A methionine in a surface loop marked one end of the binding site on the target, a putative bacterial pre-16S rRNA nuclease. From there the site ran past a short strand onto a largely hydrophobic helical face.

Target sequence: MRILGLDYGGRRIGVAICDELGMTAQGLTTIIKKNREADLGAIAELVRQYDIERIVIGYPLRLDGSAGIQCEKIDRFARRLEIRFSLPVIRWDETLSTKEAEEILREAGMRREKRKEAVDRLAAGVILQGYLDSPLCAGKVTRC

Starting binder, 65 residues: SREIRRYFARLAVLLYREYLDYLEEIDRTASGEAAERARRAVFRIYAKHFRSLYRKMREALRAAQ

Structure prediction before any mutation:
Amino acid sequence: MRILGLDYGGRRIGVAICDELGMTAQGLTTIIKKNREADLGAIAELVRQYDIERIVIGYPLRLDGSAGIQCEKIDRFARRLEIRFSLPVIRWDETLSTKEAEEILREAGMRREKRKEAVDRLAAGVILQGYLDSPLCAGKVTRC
Amino acid sequence: SREIRRYFARLAVLLYREYLDYLEEIDRTASGEAAERARRAVFRIYAKHFRSLYRKMREALRAAQ
Repeated sequence: MRILGLDYGGRRIGVAICDELGMTAQGLTTIIKKNREADLGAIAELVRQYDIERIVIGYPLRLDGSAGIQCEKIDRFARRLEIRFSLPVIRWDETLSTKEAEEILREAGMRREKRKEAVDRLAAGVILQGYLDSPLCAGKVTRC
Repeated sequence: SREIRRYFARLAVLLYREYLDYLEEIDRTASGEAAERARRAVFRIYAKHFRSLYRKMREALRAAQ
């Protein structure tokens, strides 16, 4: 039915969702991380509520294509999601222009916790929209 | 088809509202050149998303012929 987009950060998880036809991403919420089980439980509520069929998670590769420690953390979290929900979890390589836009928004004085949550939701939306616009998603026959 | 156009119009409205919400947040929390840079960044993101949405609407209309 719908696809969930995740921006997995150190303290927060930005969340976006698409429309029922998978055309456009919208910011949904931000999860404040606590521990493994609580974080999975928060995602489980969204999966149930919106009948999520797929999860897309941002994968911040470097320019040379190498993965760092953050990608290792994302891989571990993604594997737990796959096991817990029996859903595909797509790692989505973020572009430098996406990260640059996020940094500009953070530099604009996003110091308050509520503002940080808004930035995380925006980032999740950019991640999900990138997937929705990609050939990987466009190969699906029933997007409409 | 009228149904396809209405569906995509609703999506465009949702995107535009989200865009305006981010502009409001920037206005509440920033000023000067930092605010201008943030507005331009948000505009670039949503302009790209609107162009994509328009393209998808055109594809859906053609597929319905």

Every structure and binding effect described here was predicted by computation, and none was measured.

The binder laid two helices across this site. The first reached from the loop around target Met23, past the strand, to target Arg115. The second returned over target Ile104, Leu105 and Leu122 toward Asp133. Each variant was made from the template, the best design so far, which at first was the starting sequence.

## Position 18, arginine

Changing glutamate 18 to arginine gave a far poorer predicted binder. In the binder's first helix, Glu18 had rested against target Gln26 and hydrogen-bonded to the backbone of Gly27. Arginine cannot accept such a bond, a plausible cause, although the variant could not be placed reliably on the target.

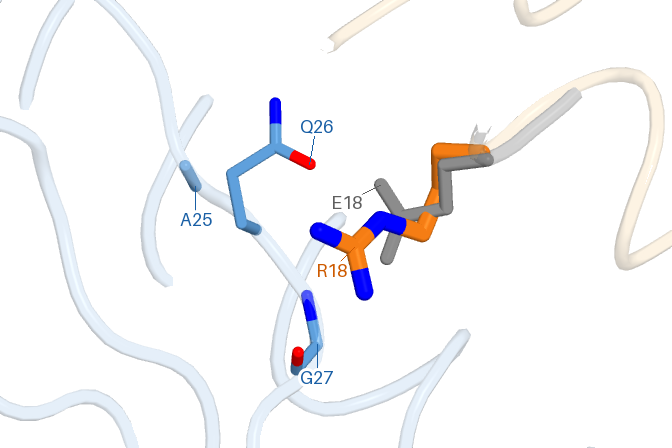
Glutamate 18 (gray) to arginine (orange), overlaid on the template's pose, with target Ala25, Gln26 and Gly27 in blue. Dashes in these pictures mark polar contacts in a single prediction; a bond that most other predictions lack is treated as absent in the text.

## Position 52

Serine 52 to tyrosine also made a much poorer predicted binder. The small serine, in the second helix, had hydrogen-bonded to target Asp133. No dependable binding mode emerged, perhaps because a ring would crowd this spot and carry the hydroxyl past its partner.

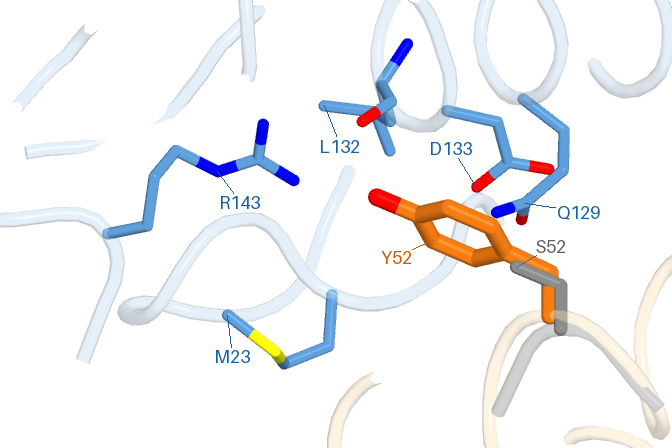
Serine 52 to tyrosine, overlaid on the template's pose, near target Gln129, Leu132 and Asp133.

## Positions 15, 18 and 45

With leucine 15 to glutamate, glutamate 18 to serine and isoleucine 45 to threonine, the design was a far poorer predicted binder. Binder Leu15 had grazed target Thr24 and Ala25, while Ile45 had nestled among target Ala101, Leu122 and Val126. The new pose was uncertain, and either the added polarity or the shortened reach at 18 could have been responsible.

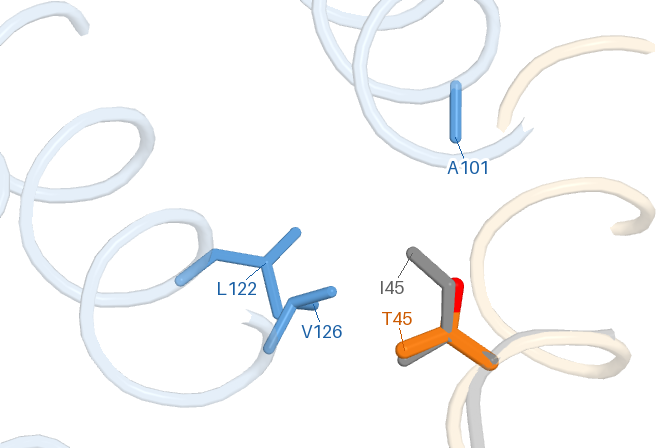
Isoleucine 45 to threonine, overlaid on the template's pose, with target Ala101, Leu122 and Val126.

## Position 56, leucine

Lysine 56 to leucine produced a much poorer predicted binder. This second-helix lysine had lain against target Met23, hydrogen-bonded to the backbones of Met23 and Leu132, and formed a salt bridge with Asp133. Leucine offers only hydrocarbon, which probably explains why no convincing complex formed.

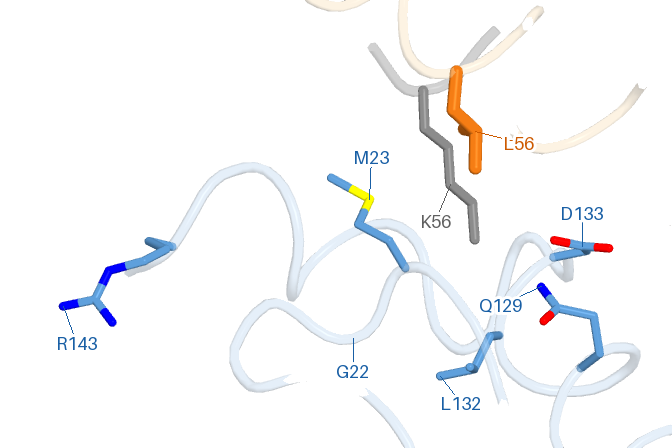
Lysine 56 to leucine, with target Met23, Leu132 and Asp133.

## Position 14

The variant with leucine 14 to threonine was a poorer predicted binder. Threonine made fuller contact with target Gln26 than leucine had, but binder Lys56 lost its bond to the backbone of target Leu132. A beta-branched residue may have suited the first helix less well.

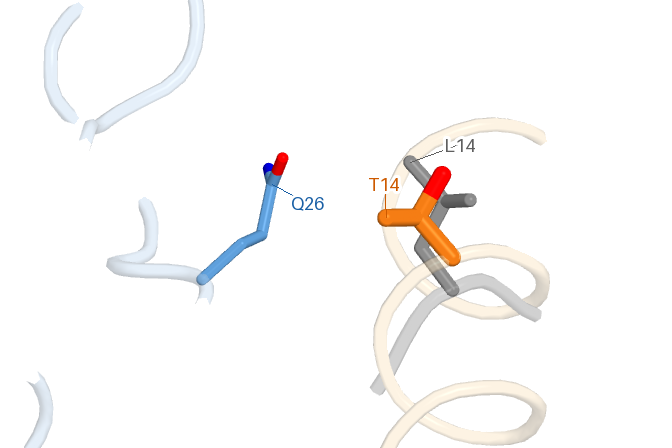
Leucine 14 to threonine, beside target Gln26.

## Positions 7, 8 and 29

Together, tyrosine 7 to aspartate, phenylalanine 8 to tryptophan and threonine 29 to glutamate gave a far poorer predicted binder. Binder Asp7 still touched target Leu21 but lacked the tyrosine's hydrogen bonds to Asp19 and the Leu21 backbone. The tryptophan did not keep phenylalanine's hold on target Met23, while position 29 stayed against target Arg115. Binder Tyr22 also lost its bond to the target Ala118 backbone. The losses at the loop looked the likeliest cause, though no change was isolated.

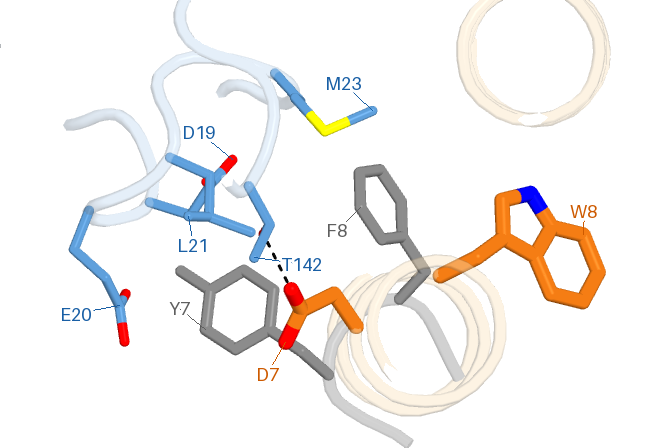
Tyrosine 7 to aspartate and phenylalanine 8 to tryptophan, with target Asp19, Leu21 and Met23.

## Positions 18, 25 and 53

Glutamate 18 to lysine, glutamate 25 to lysine and leucine 53 to isoleucine yielded a much poorer predicted binder, with no trustworthy pose. Binder Glu25 had only brushed target Arg115, as Leu53 had target Met23 and Thr24. The result echoed arginine at 18, so suspicion fell on the lysine there, without proof.

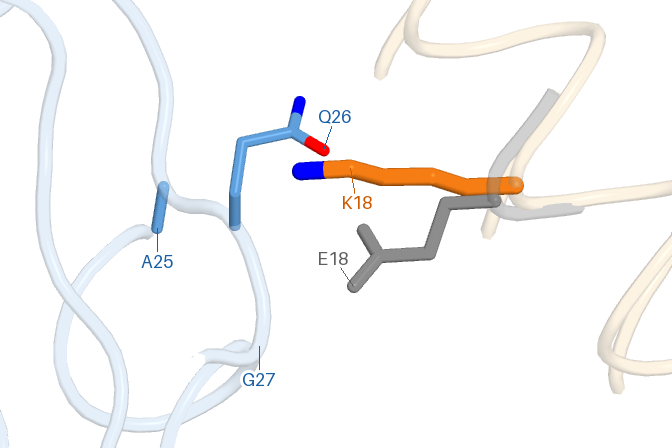
Glutamate 18 to lysine, overlaid on the template's pose, with target Ala25, Gln26 and Gly27.

## Position 56, tryptophan

Changing lysine 56 to tryptophan left a far poorer predicted binder whose placement was unresolved. As with leucine, hydrophobic surface apparently could not replace an amino group that engaged both target Asp133 and the nearby backbone.

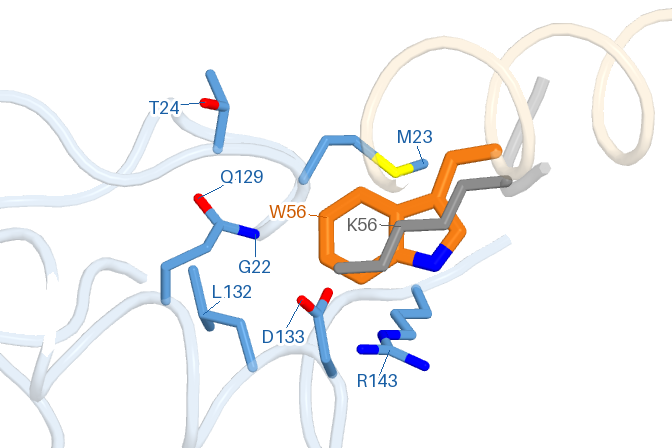
Lysine 56 to tryptophan, among target Met23, Gln129, Leu132 and Asp133.

## Position 18, asparagine

Glutamate 18 to asparagine made a poorer predicted binder, though the drop was smaller than with arginine. Asparagine hydrogen-bonded to target Gln26 instead of the Gly27 backbone, and binder Tyr22 lost its bond to target Ala118. A shorter, neutral side chain seemed only a partial substitute.

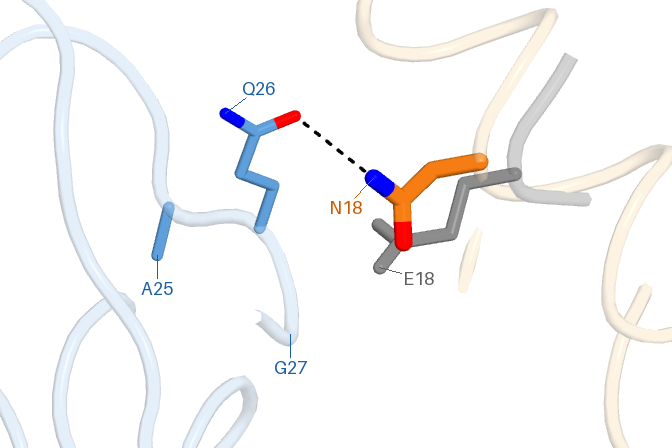
Glutamate 18 to asparagine, beside target Ala25, Gln26 and Gly27.

## Position 8

Phenylalanine 8 to leucine resulted in a much poorer predicted binder. Both side chains sat against target Met23, so the contacts did not explain the drop. Aromatic rings often pair well with methionine sulfur, which may have mattered here, although tryptophan had not held that contact in its combined variant.

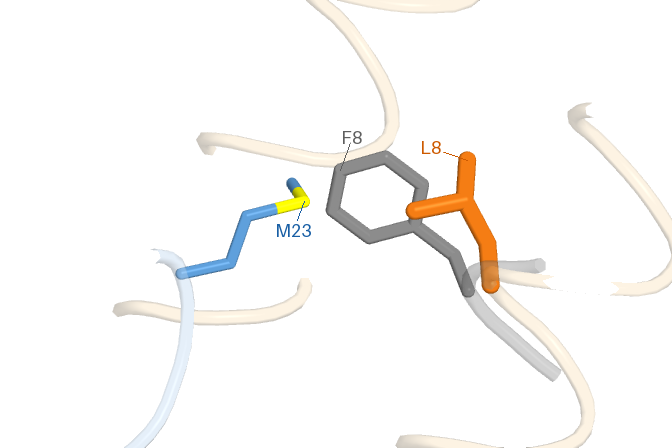
Phenylalanine 8 to leucine, beside target Met23.

## Positions 7, 26 and 53

The variant combining tyrosine 7 to alanine, isoleucine 26 to valine and leucine 53 to phenylalanine was a far poorer predicted binder and found no settled position. Binder Ile26 had only skimmed target Leu105, and Leu53 was similarly peripheral. Removing the tyrosine's grip on target Asp19 and Leu21 was a likely cost, but the other changes could have contributed.

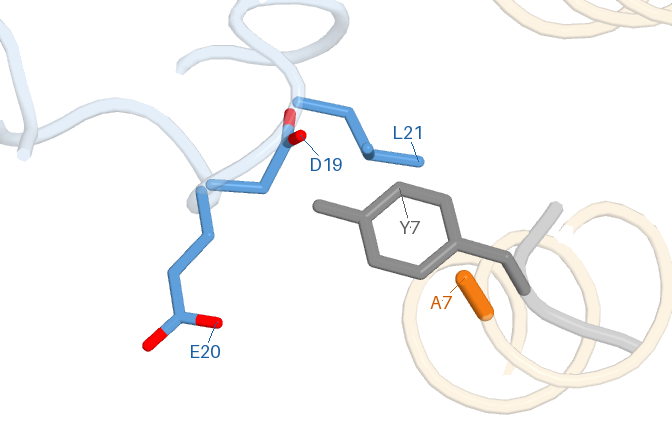
Tyrosine 7 to alanine, with target Asp19, Glu20 and Leu21.

## Positions 8, 37 and 41

Phenylalanine 8 to arginine, arginine 37 to histidine and alanine 41 to leucine gave a much poorer predicted binder. Binder Ala41 had sat against target Ile104, which Arg37 just reached. Without a reliable pose, the effect of a charge beside target Met23 could not be separated from that of the second-helix changes.

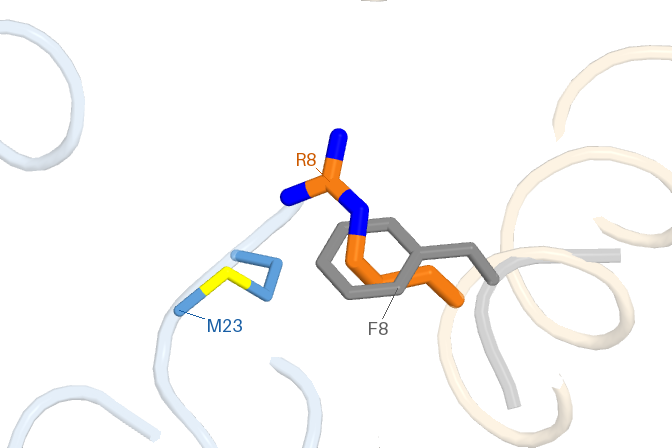
Phenylalanine 8 to arginine, overlaid on the template's pose, beside target Met23.

## Position 11

With leucine 11 to methionine, the design became a far poorer predicted binder. Leucine had fitted against target Asp19, Met23 and Thr24, whereas methionine kept only Asp19. Binder Glu25 gained contact with target Met110, but this apparently did not make up for losing leucine's branched fit in the loop.

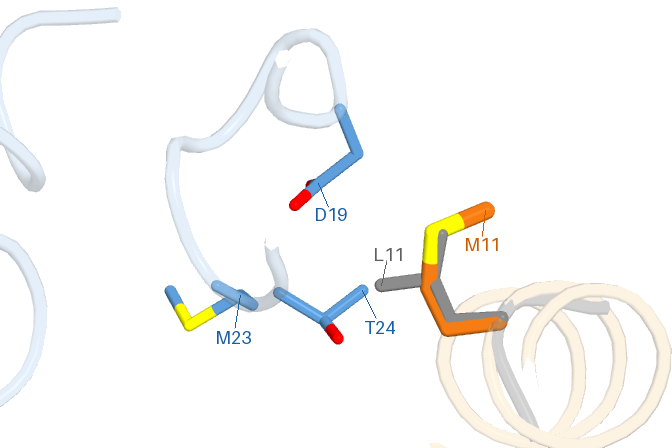
Leucine 11 to methionine, with target Asp19, Met23 and Thr24.

## Position 29

Threonine 29 to alanine gave a better predicted binder, which became the template. At the end of the first helix, alanine kept the contact with target Arg115, and binder Leu14 settled against target Gln26. Alanine's small size and preference for helices may have helped, since the local contacts offered no explanation.

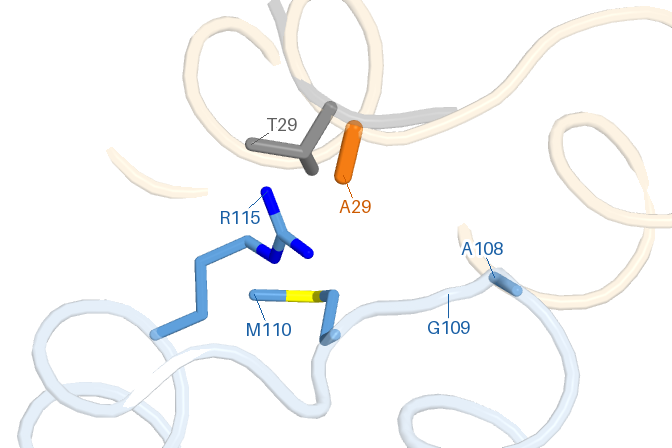
Threonine 29 to alanine, with target Ala108, Met110 and Arg115.

## Position 41

Alanine 41 to phenylalanine made a poorer predicted binder than the new template. The ring reached target Ala101 as well as Ile104, but binder Ile45, a turn along the second helix, lost target Val126. The added bulk may have shifted the helix on the hydrophobic face.

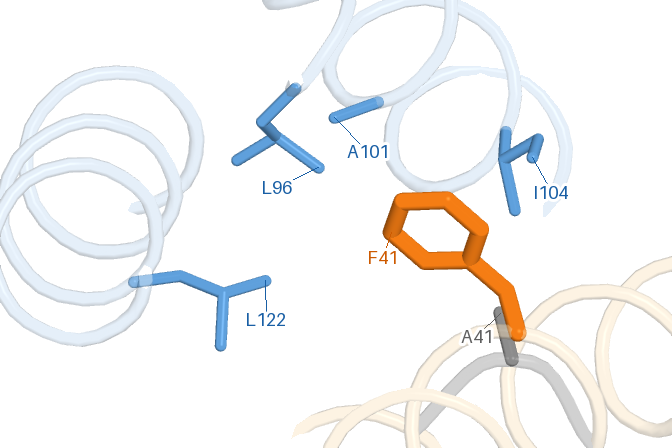
Alanine 41 to phenylalanine, with target Ala101, Ile104 and Leu122.

## Positions 42, 49 and 60

Valine 42 to isoleucine, histidine 49 to asparagine and alanine 60 to methionine produced a better predicted binder, and all were carried forward with Ala29. Isoleucine pressed against target Leu105, which valine had only grazed in the template, and asparagine kept histidine's contact with target Gln129. Methionine reached target Leu21 and Met23, where alanine had made no lasting contact, while binder Leu14 eased away from target Gln26. The extra hydrophobic contact probably helped, but no single change could be credited.

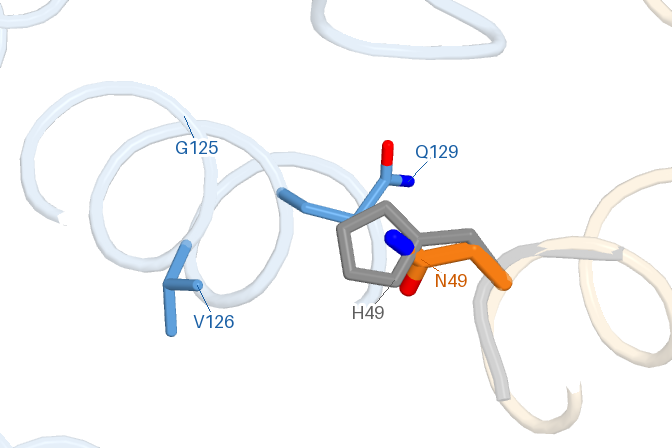
Histidine 49 to asparagine, with target Gly125, Val126 and Gln129.

## Positions 14, 29 and 37

Combining leucine 14 to asparagine, alanine 29 to glutamine and arginine 37 to isoleucine gave a poorer predicted binder. Positions 14 and 37 remained marginal. Glutamine traded target Arg115 for Met110 and Arg111, bonding to the latter's backbone, and binder Ala34 met target Ala108. However, binder Ile26, Ala41 and Ile45 lost target Leu105, Ala101 and Val126, respectively, suggesting that gains at the edge cost more valuable central packing.

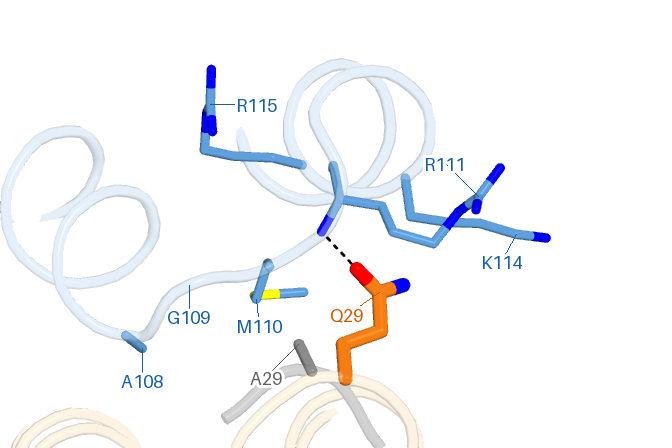
Alanine 29 to glutamine, with target Met110, Arg111 and Arg115.

## Position 25

The variant with glutamate 25 to leucine was a better predicted binder and took over as the template. The first-helix glutamate had scarcely reached target Met110 and Arg115, whereas leucine lay against Met110. A nonpolar side chain presumably suited that methionine better.

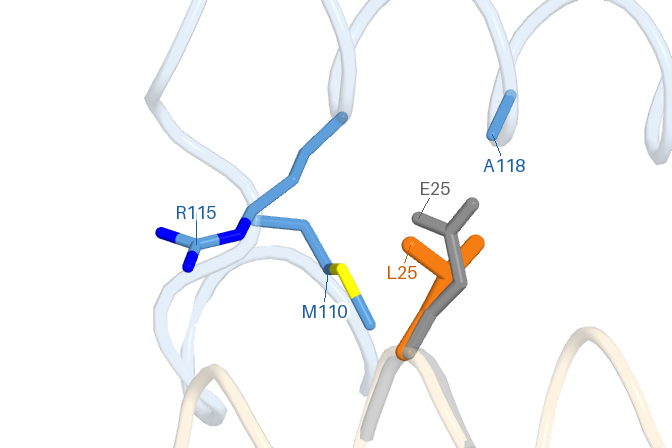
Glutamate 25 to leucine, with target Met110, Arg115 and Ala118.

## Positions 26, 42 and 49

Isoleucine 26 to leucine, isoleucine 42 to tyrosine and asparagine 49 to glutamine yielded a poorer predicted binder. The tyrosine covered target Leu122 as well as Leu105, the glutamine added hydrogen bonds to target Thr24, Gln129 and the Ala25 backbone, and binder Ile45 gained target Ala101. Against that, position 26 left target Leu105, and binder Tyr7, Ala30 and Met60 lost the target's Glu20 backbone, Ala108 and Leu21, respectively. Larger central side chains may have loosened both ends.

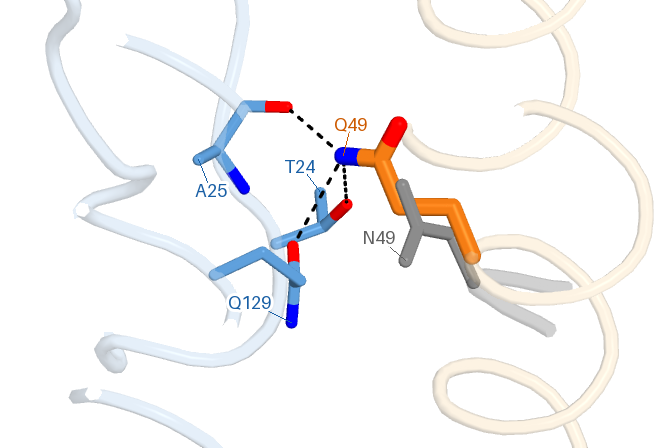
Asparagine 49 to glutamine, with target Thr24, Ala25 and Gln129.

## What the target wants

The best design carried glutamate 25 to leucine, threonine 29 to alanine, valine 42 to isoleucine, histidine 49 to asparagine and alanine 60 to methionine. It was a far better predicted binder than the start, with a confidently modelled interface.

Final sequence: SREIRRYFARLAVLLYREYLDYLELIDRAASGEAAERARRAIFRIYAKNFRSLYRKMREMLRAAQ

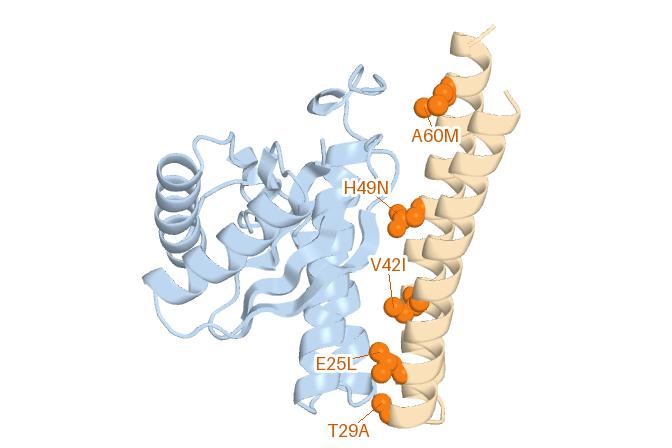
The final complex, with the target pale blue, the binder pale orange and side chains that differ from the start as orange spheres.

Around the target's Met23 loop, the predictions favored specific shapes: phenylalanine at binder position 8, leucine at 11 and, on evidence from combined changes, a hydrogen-bonding tyrosine at 7. They also favored keeping the binder's polar anchors, with Glu18 at the target's Gly27 backbone and the small Ser52 and positive Lys56 at target Asp133. Binder Tyr22, Ile45 and Tyr46 covered target Leu122, though none was tested alone.

Predicted gains came from a leucine at 25 facing target Met110, a small alanine at 29, and Ile42, Asn49 and Met60 as a set. The predictions argued against a positive charge at 18, hydrophobic replacements at 56, threonine at 14 and large rings at 41 or 52. Overall, they favored modest hydrophobic additions where the binder fell just short of the target, provided the anchors and central packing stayed in place.